The target is a NIF system FeS cluster assembly NifU N-terminal domain-containing protein from Gammaproteobacteria.

Target sequence: MSSRNAVIDRFLTPAHAAADSDIDQWHNESVQQTPGADAWCRLLVQPVCAHSYRARFWAYGPPAVIAAADWLCEQVERDGIEVTARIKPGDVAAALDLAASERHIGILVIDALATAASNLGR

Starting nanobody, numbered sequentially along the chain: QVQLVESGGGLVQAGGSLRLSCAASRSDVRLGYAGWYRQAPGKQRELVADIFGKSSINYADSVKGRFTIARDNAKNTAYLQMNSLKPEDTAVYYCNAQLGERPHGHLWGQGTQVTVSS

Co-folded model of the target and the binder:
Amino acid sequence: MSSRNAVIDRFLTPAHAAADSDIDQWHNESVQQTPGADAWCRLLVQPVCAHSYRARFWAYGPPAVIAAADWLCEQVERDGIEVTARIKPGDVAAALDLAASERHIGILVIDALATAASNLGR
Amino acid sequence: QVQLVESGGGLVQAGGSLRLSCAASRSDVRLGYAGWYRQAPGKQRELVADIFGKSSINYADSVKGRFTIARDNAKNTAYLQMNSLKPEDTAVYYCNAQLGERPHGHLWGQGTQVTVSS
Repeated sequence: MSSRNAVIDRFLTPAHAAADSDIDQWHNESVQQTPGADAWCRLLVQPVCAHSYRARFWAYGPPAVIAAADWLCEQVERDGIEVTARIKPGDVAAALDLAASERHIGILVIDALATAASNLGR
Repeated sequence: QVQLVESGGGLVQAGGSLRLSCAASRSDVRLGYAGWYRQAPGKQRELVADIFGKSSINYADSVKGRFTIARDNAKNTAYLQMNSLKPEDTAVYYCNAQLGERPHGHLWGQGTQVTVSS
């Protein structure tokens, strides 16, 4: 019934986690924290060519935070940065079948992406 | 070198109880996330229970009401209390912790066998 495996699979083997070699090379980053929570998300977006981007993340929190950041990076690489106008926090929760207590995680990662997108070209 | 050390496994009759422990080998490893996973022969590893922070706790449907995850921050140790054990709970149980703030930094224990006889 629950698709918790989607969260756990991404948590254990995230495809878009930033490598240690990426740490000093990224310029378009955003760090977001939920007030009163032990979670944060840092998203990095880098143009590759016209309408094509690489997206990576660092994150700390329960597995759903890592999974949400990974999923969102995947959307950016697939569909471009314009996903910021389309994808809402509820879409993140639906894609990962997040529990009601985890709905704030969608807000966390979407806010991080919106900020990273606004920093492009700076 | 940091290791997670599991203990508490063993052979138990159905209906019995076991308590698994997972301790980091160094005191400077944070157990912000701790998770128990299990793998039965011929099956994929599955999440049993995990805990992050004070109140983010999840259980597999198959163990809800029977298993309880907890942690003792003073001892840097996570626990899995397993009650009303069934033969279907037979597996190697692994502890996982996230190292630091990097999403790649997973530390796994070596596993502890739990065998539930009918």

All structures and binding effects are computed rather than measured, and may be mistaken.

Trial 1 introduces D50S in the binder's CDR2, where Asp50 grazes target Ile8 and Pro63. Under D50S, predicted affinity falls sharply, so the starting design remains the reference, the best design so far. Ser50 makes no lasting contact, and binder His104 leaves target Ala17 while binder Pro103 gains target Trp40. These small changes do not explain so large a loss.

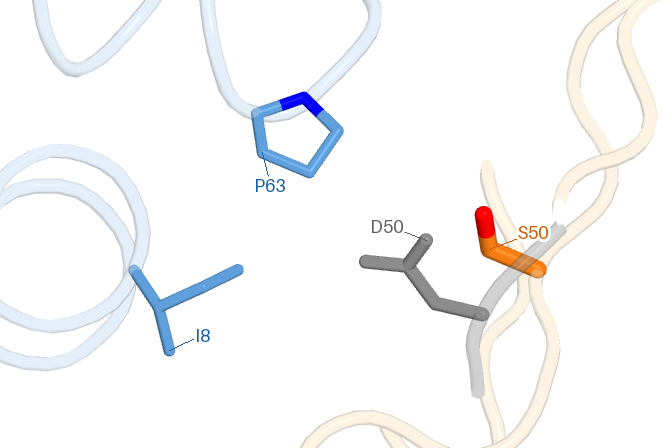
D50S near target Ile8 and Pro63, with the old side chain gray, the new one orange and target residues blue. Each close-up shows one of several predicted models, with close polar atoms joined by dashes; a bond that most other predictions lack is treated as absent in the text.

Trial 2 combines F52I in CDR2 with G100S in CDR3. Phe52 lies against target Tyr60, Gly61 and Pro62, while Gly100 just reaches Tyr60. Under these mutations, the interface is expected to become much weaker. No reliable bound arrangement emerges; loss of the aromatic ring may matter, but the two effects cannot be separated.

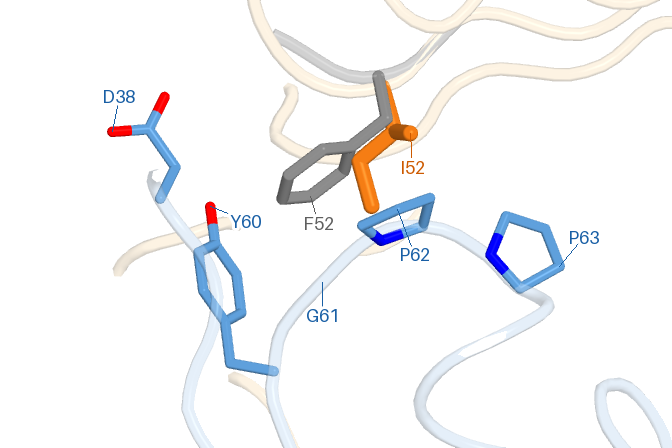
F52I overlaid on the reference pose, near target Tyr60, Gly61 and Pro62.

Trial 3 pairs Q98M and G100V in CDR3. Gln98 lightly touches target Phe11, Ala59, Gly61 and Ile66, and Gly100 skims target Tyr60. Carrying both, the binder is essentially unchanged from the reference in predicted binding, and neither is kept. Met98 rests on target Phe11, Tyr60 and Ile66, and Val100 on Tyr60, so added nonpolar contact does not guarantee a gain.

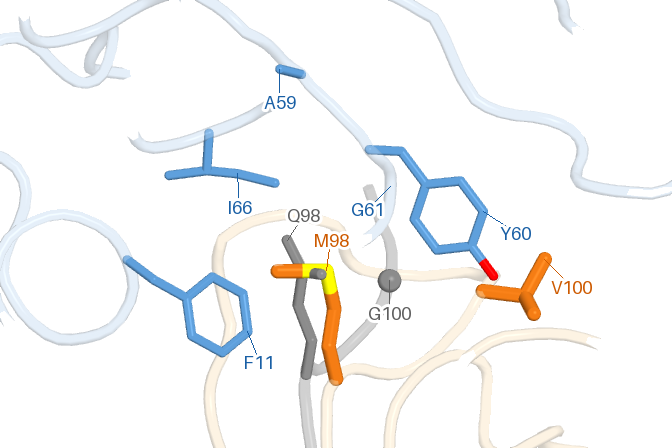
Q98M and G100V beside target Phe11, Tyr60 and Ile66.

Trial 4 makes S56N and N58W in CDR2, together with Q98M. Ser56 brushes target Pro62, Asn58 brushes target Arg4, and Gln98 has the same light contacts. In the prediction, this combination helps binding, and it becomes the reference. Asn56 now sits against target Pro62, binder Trp58 against target Arg4, and Met98 against target Phe11 and Tyr60. Larger side chains plausibly fill loose spots, though no single mutation can be credited.

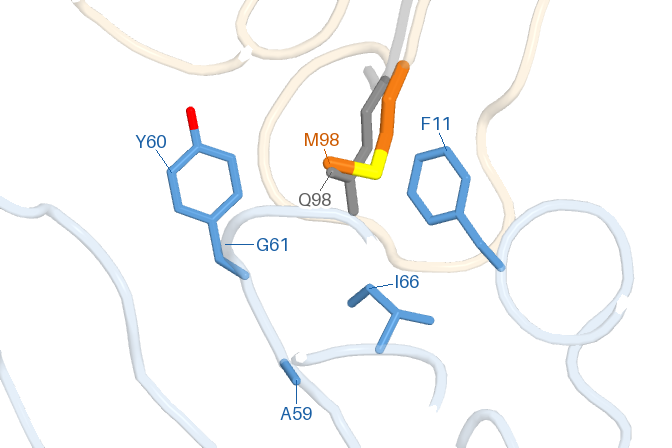
Q98M among target Phe11, Ala59, Tyr60, Gly61 and Ile66.

Trial 5 tests H104M in CDR3, where His104 has marginal contact with target Ala17 and Ala18. Placed in the reference, H104M leaves modelled binding about where it was and is not retained. Met104 reaches target Ala17, Phe57, Trp58, Ala59 and Ile66. However, binder Glu101 loses target Trp40, and binder Pro103 loses target Ala17 and Phe57, which may cancel the benefit.

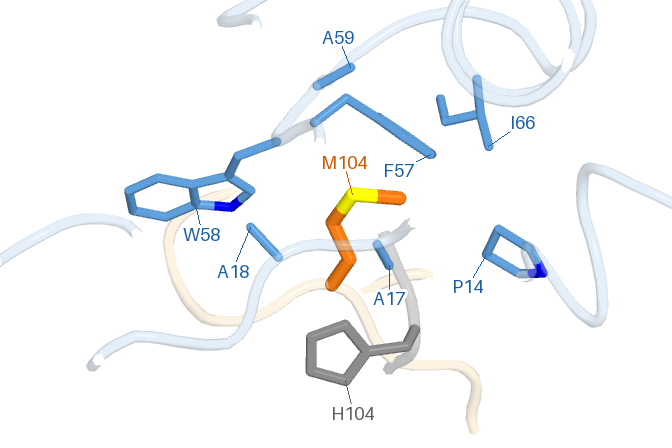
H104M with target Ala17, Phe57, Trp58, Ala59 and Ile66.

Trial 6 combines F52Q with E101I and R102M in CDR3. Phe52 covers target Tyr60 to Pro62, and Arg102 forms a salt bridge with target Asp20. Glu101 contacts target Trp40 and Tyr60, and its backbone hydrogen-bonds to target Trp58. All told, the variant is predicted to bind far more weakly. The binder shifts: Gln52 keeps only target Pro62, Ile101 has no stable partner, and Met102 merely grazes target Tyr60. Losing several supports together probably unseats the loops.

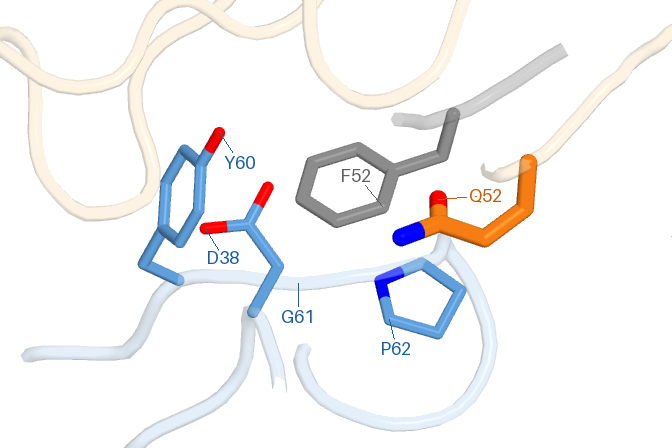
F52Q beside target Asp38, Tyr60, Gly61 and Pro62.

Trial 7 introduces Y33L, M98K and R102A. Tyr33, in CDR1, contacts target Phe11 and Pro63, Met98 contacts target Phe11 and Tyr60, and Arg102 pairs with target Asp20. Under these mutations, computed affinity drops steeply. The model finds no dependable pose, but removing a ring and placing a charge beside target Phe11 could both disrupt nonpolar packing.

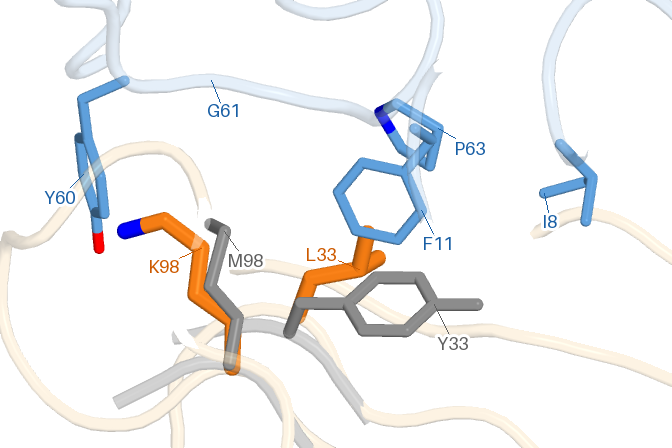
Y33L and M98K overlaid on the reference pose, near target Phe11, Tyr60 and Pro63.

Trial 8 makes G32A, Y33R and R102K. Gly32, in CDR1, skims target Tyr60, while Tyr33 and Arg102 have the contacts just described. Under this set, the interface is predicted to become far weaker. The binder's placement is uncertain; one possible cause is that charged arginine suits target Phe11 and Pro63 poorly.

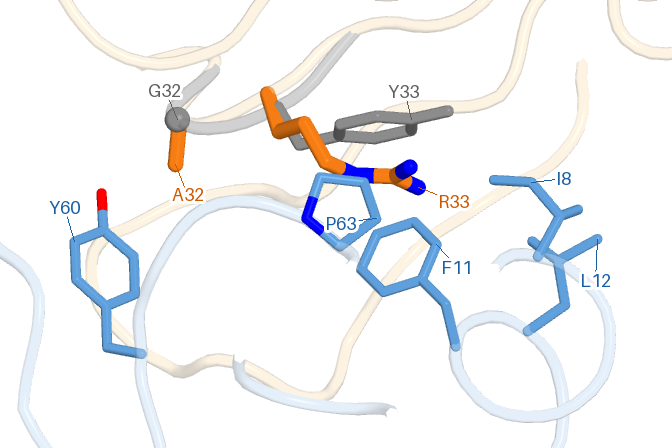
Y33R and G32A overlaid on the reference pose, near target Phe11, Tyr60 and Pro63.

Trial 9 pairs L31I in CDR1 with G100V. Leu31 has no persistent target contact, and Gly100 only brushes target Tyr60. Carrying both, the binder is improved in predicted binding and becomes the reference. Ile31 still lacks a partner, but Val100 presses on target Tyr60, binder Pro103 gains target Trp40 and Tyr60, and binder His104 gains target Phe57. Binder Asn56, Glu101 and Arg102 lose target Pro62, Trp40 and Asp20, respectively, so that salt bridge appears dispensable. Closer CDR3 packing may explain the gain, although trial 3 suggests that any benefit from valine depends on the surrounding sequence.

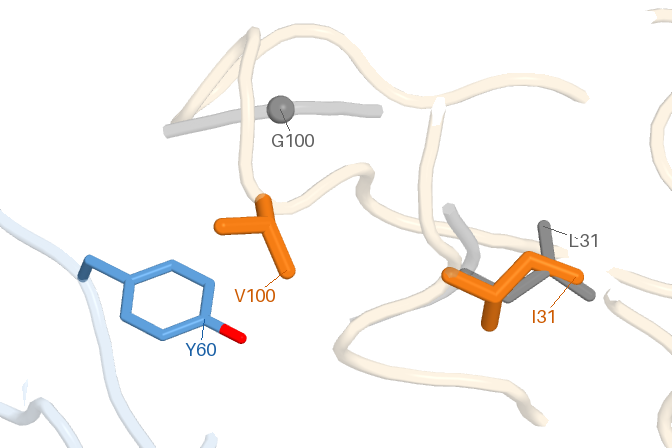
G100V and L31I with target Tyr60.

Trial 10 tests F52Y and M98L. Phe52 lies along target Tyr60 to Pro62, and Met98 bridges target Phe11 and Tyr60. In the model, the pair hurts binding severely. Tyr52 keeps the ring's contacts and adds a hydrogen bond to the backbone of target Asp38, whereas Leu98 retains only target Phe11. Leucine's shorter reach or the cost of burying a hydroxyl could be responsible.

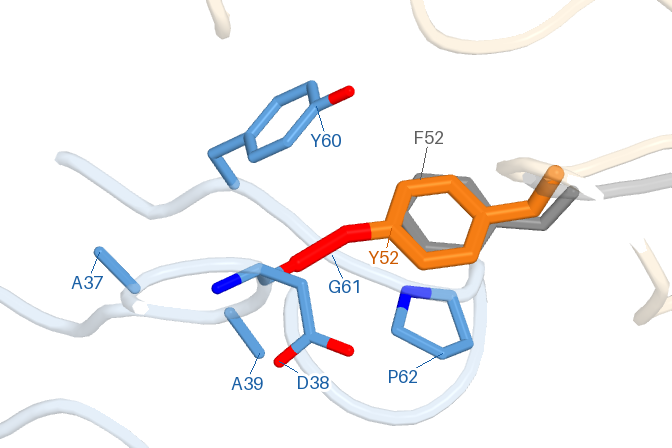
F52Y beside target Asp38, Tyr60, Gly61 and Pro62.

Trial 11 combines G32S, F52A and H106L. Gly32 grazes target Tyr60, and Phe52 covers target Tyr60 to Pro62. His106, in CDR3, rests on target Phe11 and Leu12 and hydrogen-bonds to the Phe11 backbone. Placed in the reference, these mutations shift predicted binding very unfavorably. No trustworthy pose results, perhaps because alanine cannot replace the ring and leucine's side chain cannot hydrogen-bond.

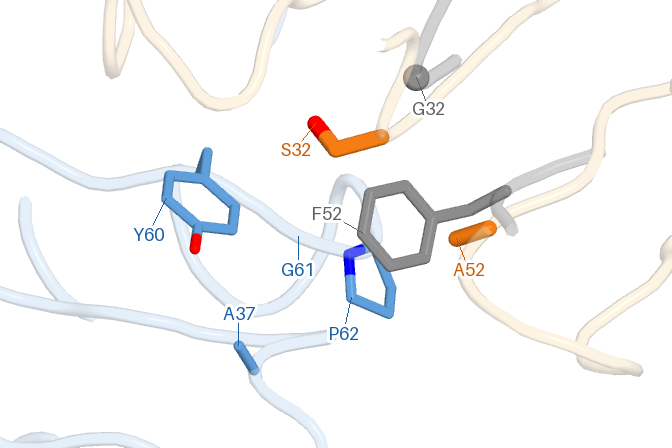
F52A and G32S near target Ala37, Tyr60, Gly61 and Pro62.

Trial 12 makes H104M in the current reference, where His104 contacts target Ala17, Phe57, Trp58 and Ile66 and hydrogen-bonds to the backbone of target Ala59. All told, the variant is predicted to bind more strongly, and it becomes the reference. Met104 gives up the hydrogen bond but extends the packing to target Pro14 and Ala59, and binder Met98 gains target Ile66. Flexible methionine seems to suit this largely nonpolar pocket. Neighboring residues lose no contacts here, which may explain the difference from trial 5.

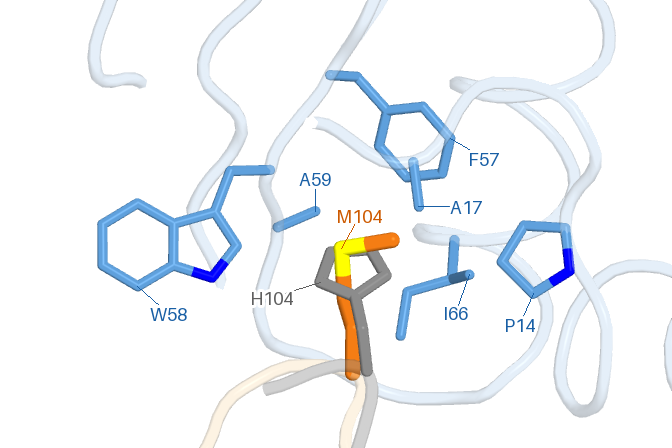
H104M among target Pro14, Ala17, Phe57, Trp58, Ala59 and Ile66.

Trial 13 introduces Y33F, F52Y and P103I. Tyr33 meets target Phe11 and Pro63, Phe52 meets target Tyr60 to Pro62, and Pro103, in CDR3, nestles against target Trp40, Trp58 and Tyr60. Under these mutations, the modelled interface becomes much weaker. Without a reliable pose the cause is unclear, though proline may be holding CDR3 in shape.

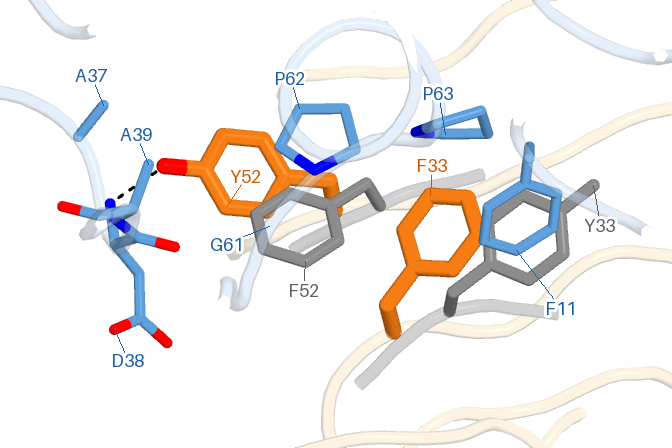
F52Y and Y33F near target Phe11, Asp38, Pro62 and Pro63.

Trial 14 makes F52S, N96H and H106G. Asn96, in CDR3, just reaches target Leu12, while Phe52 and His106 sit as in trial 11. Carrying these mutations, the binder is greatly impaired in predicted binding. It cannot be placed with confidence, plausibly because two interface rings give way to very small residues.

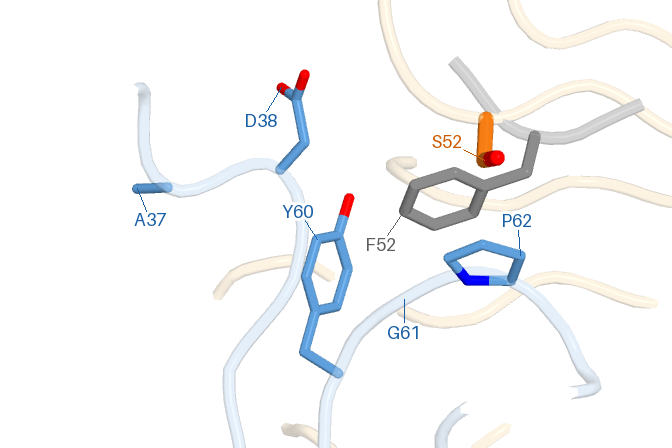
F52S near target Asp38, Tyr60, Gly61 and Pro62.

Trial 15 tests M98W, where Met98 touches target Phe11, Tyr60 and Ile66. In the prediction, this mutation hurts binding. Trp98 keeps the same partners, but binder Val100 loses target Tyr60 and binder Met104 loses target Pro14. The bulky, rigid indole probably displaces the rest of the loop.

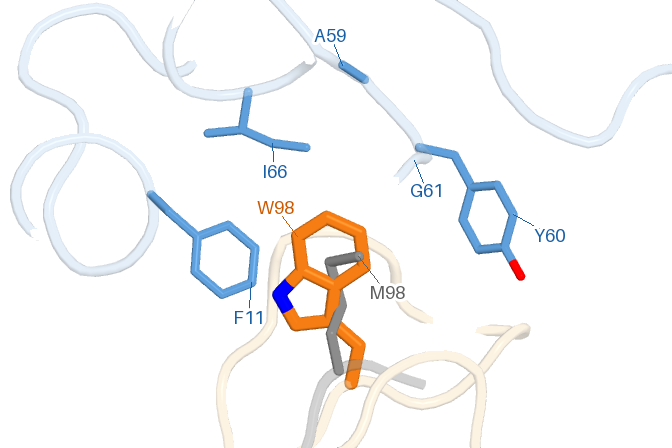
M98W beside target Phe11, Tyr60 and Ile66.

Trial 16 pairs W58N with M104N. Binder Trp58 lies against target Arg4, and Met104 fills the pocket described in trial 12. Placed in the reference, the pair shifts computed binding unfavorably. Asn58 has no stable contact, while Asn104 hydrogen-bonds to the backbone of target Phe57 and Ala59 but packs only against target Trp58. Binder Asp50 loses a salt bridge to target Arg4, and binder Met98 loses target Phe11. The new hydrogen bonds apparently do not repay these losses.

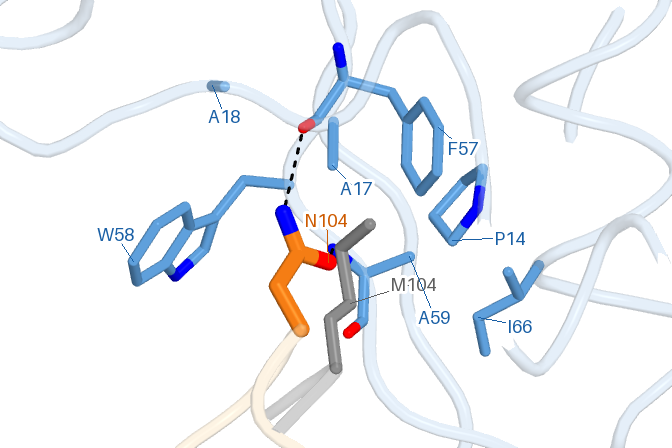
M104N with target Phe57, Trp58, Ala59 and Ile66.

Trial 17 combines W58E, V100W and H106Q. Binder Trp58 contacts target Arg4, Val100 contacts target Tyr60, and His106 holds target Phe11 and Leu12. All told, the variant is expected to bind far more weakly. Gln106 preserves histidine's contacts, including the hydrogen bond, and Trp100 lies against target Asp38 and Tyr60. However, Glu58 sits near target Glu102, and the salt bridge from binder Asp50 to target Arg4 disappears. Repulsion between the glutamates is a likely contributor.

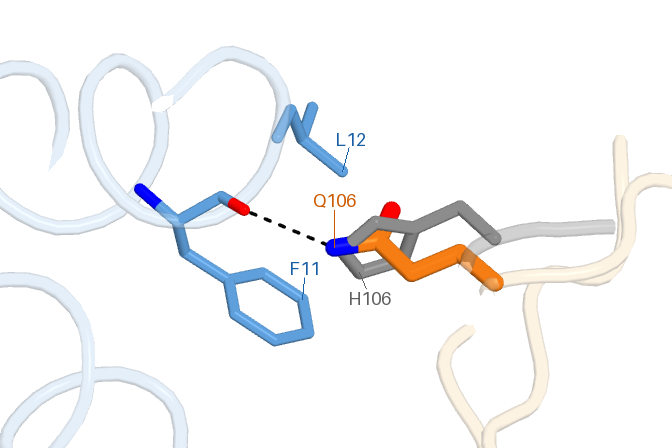
H106Q beside target Phe11 and Leu12.

The best design overall comes from trial 12 and carries L31I, S56N, N58W, Q98M, G100V and H104M. It is predicted to bind far better than the starting design, with a confidently modelled interface.

Final sequence: QVQLVESGGGLVQAGGSLRLSCAASRSDVRIGYAGWYRQAPGKQRELVADIFGKSNIWYADSVKGRFTIARDNAKNTAYLQMNSLKPEDTAVYYCNAMLVERPMGHLWGQGTQVTVSS

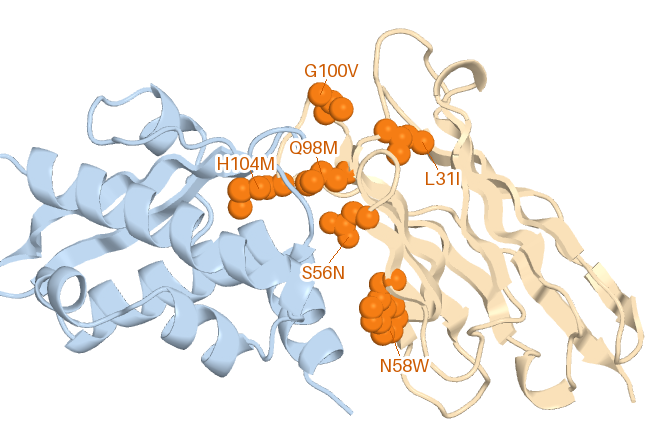
The final complex, with the target pale blue, the binder pale orange and side chains that differ from the start as orange spheres.

The predictions favor a binder with closely fitted, mostly nonpolar side chains. In CDR3, Met98, Val100 and Pro103 gather around target Tyr60, and Met104 fills the pocket by target Phe57 and Ile66, though its benefit depends on the rest of the binder. Rings carry much of the remaining interface: Tyr33 on target Phe11 and Pro63, Phe52 on target Tyr60 to Pro62, and hydrogen-bonding His106 at target Phe11. Binder Trp58 and Asp50 offer target Arg4 an aromatic face and an opposite charge, while the untested framework residues Tyr37, Leu47 and Trp108 cover target Ile8 and Leu12.

The predictions disfavor serine at binder position 50 and tryptophan at 98. Every variant replacing binder Tyr33 or Phe52 also fares far worse, although always alongside other mutations. With the same caveat, the predictions argue against an acidic residue at binder position 58 and against trading nonpolar packing for extra hydrogen bonds.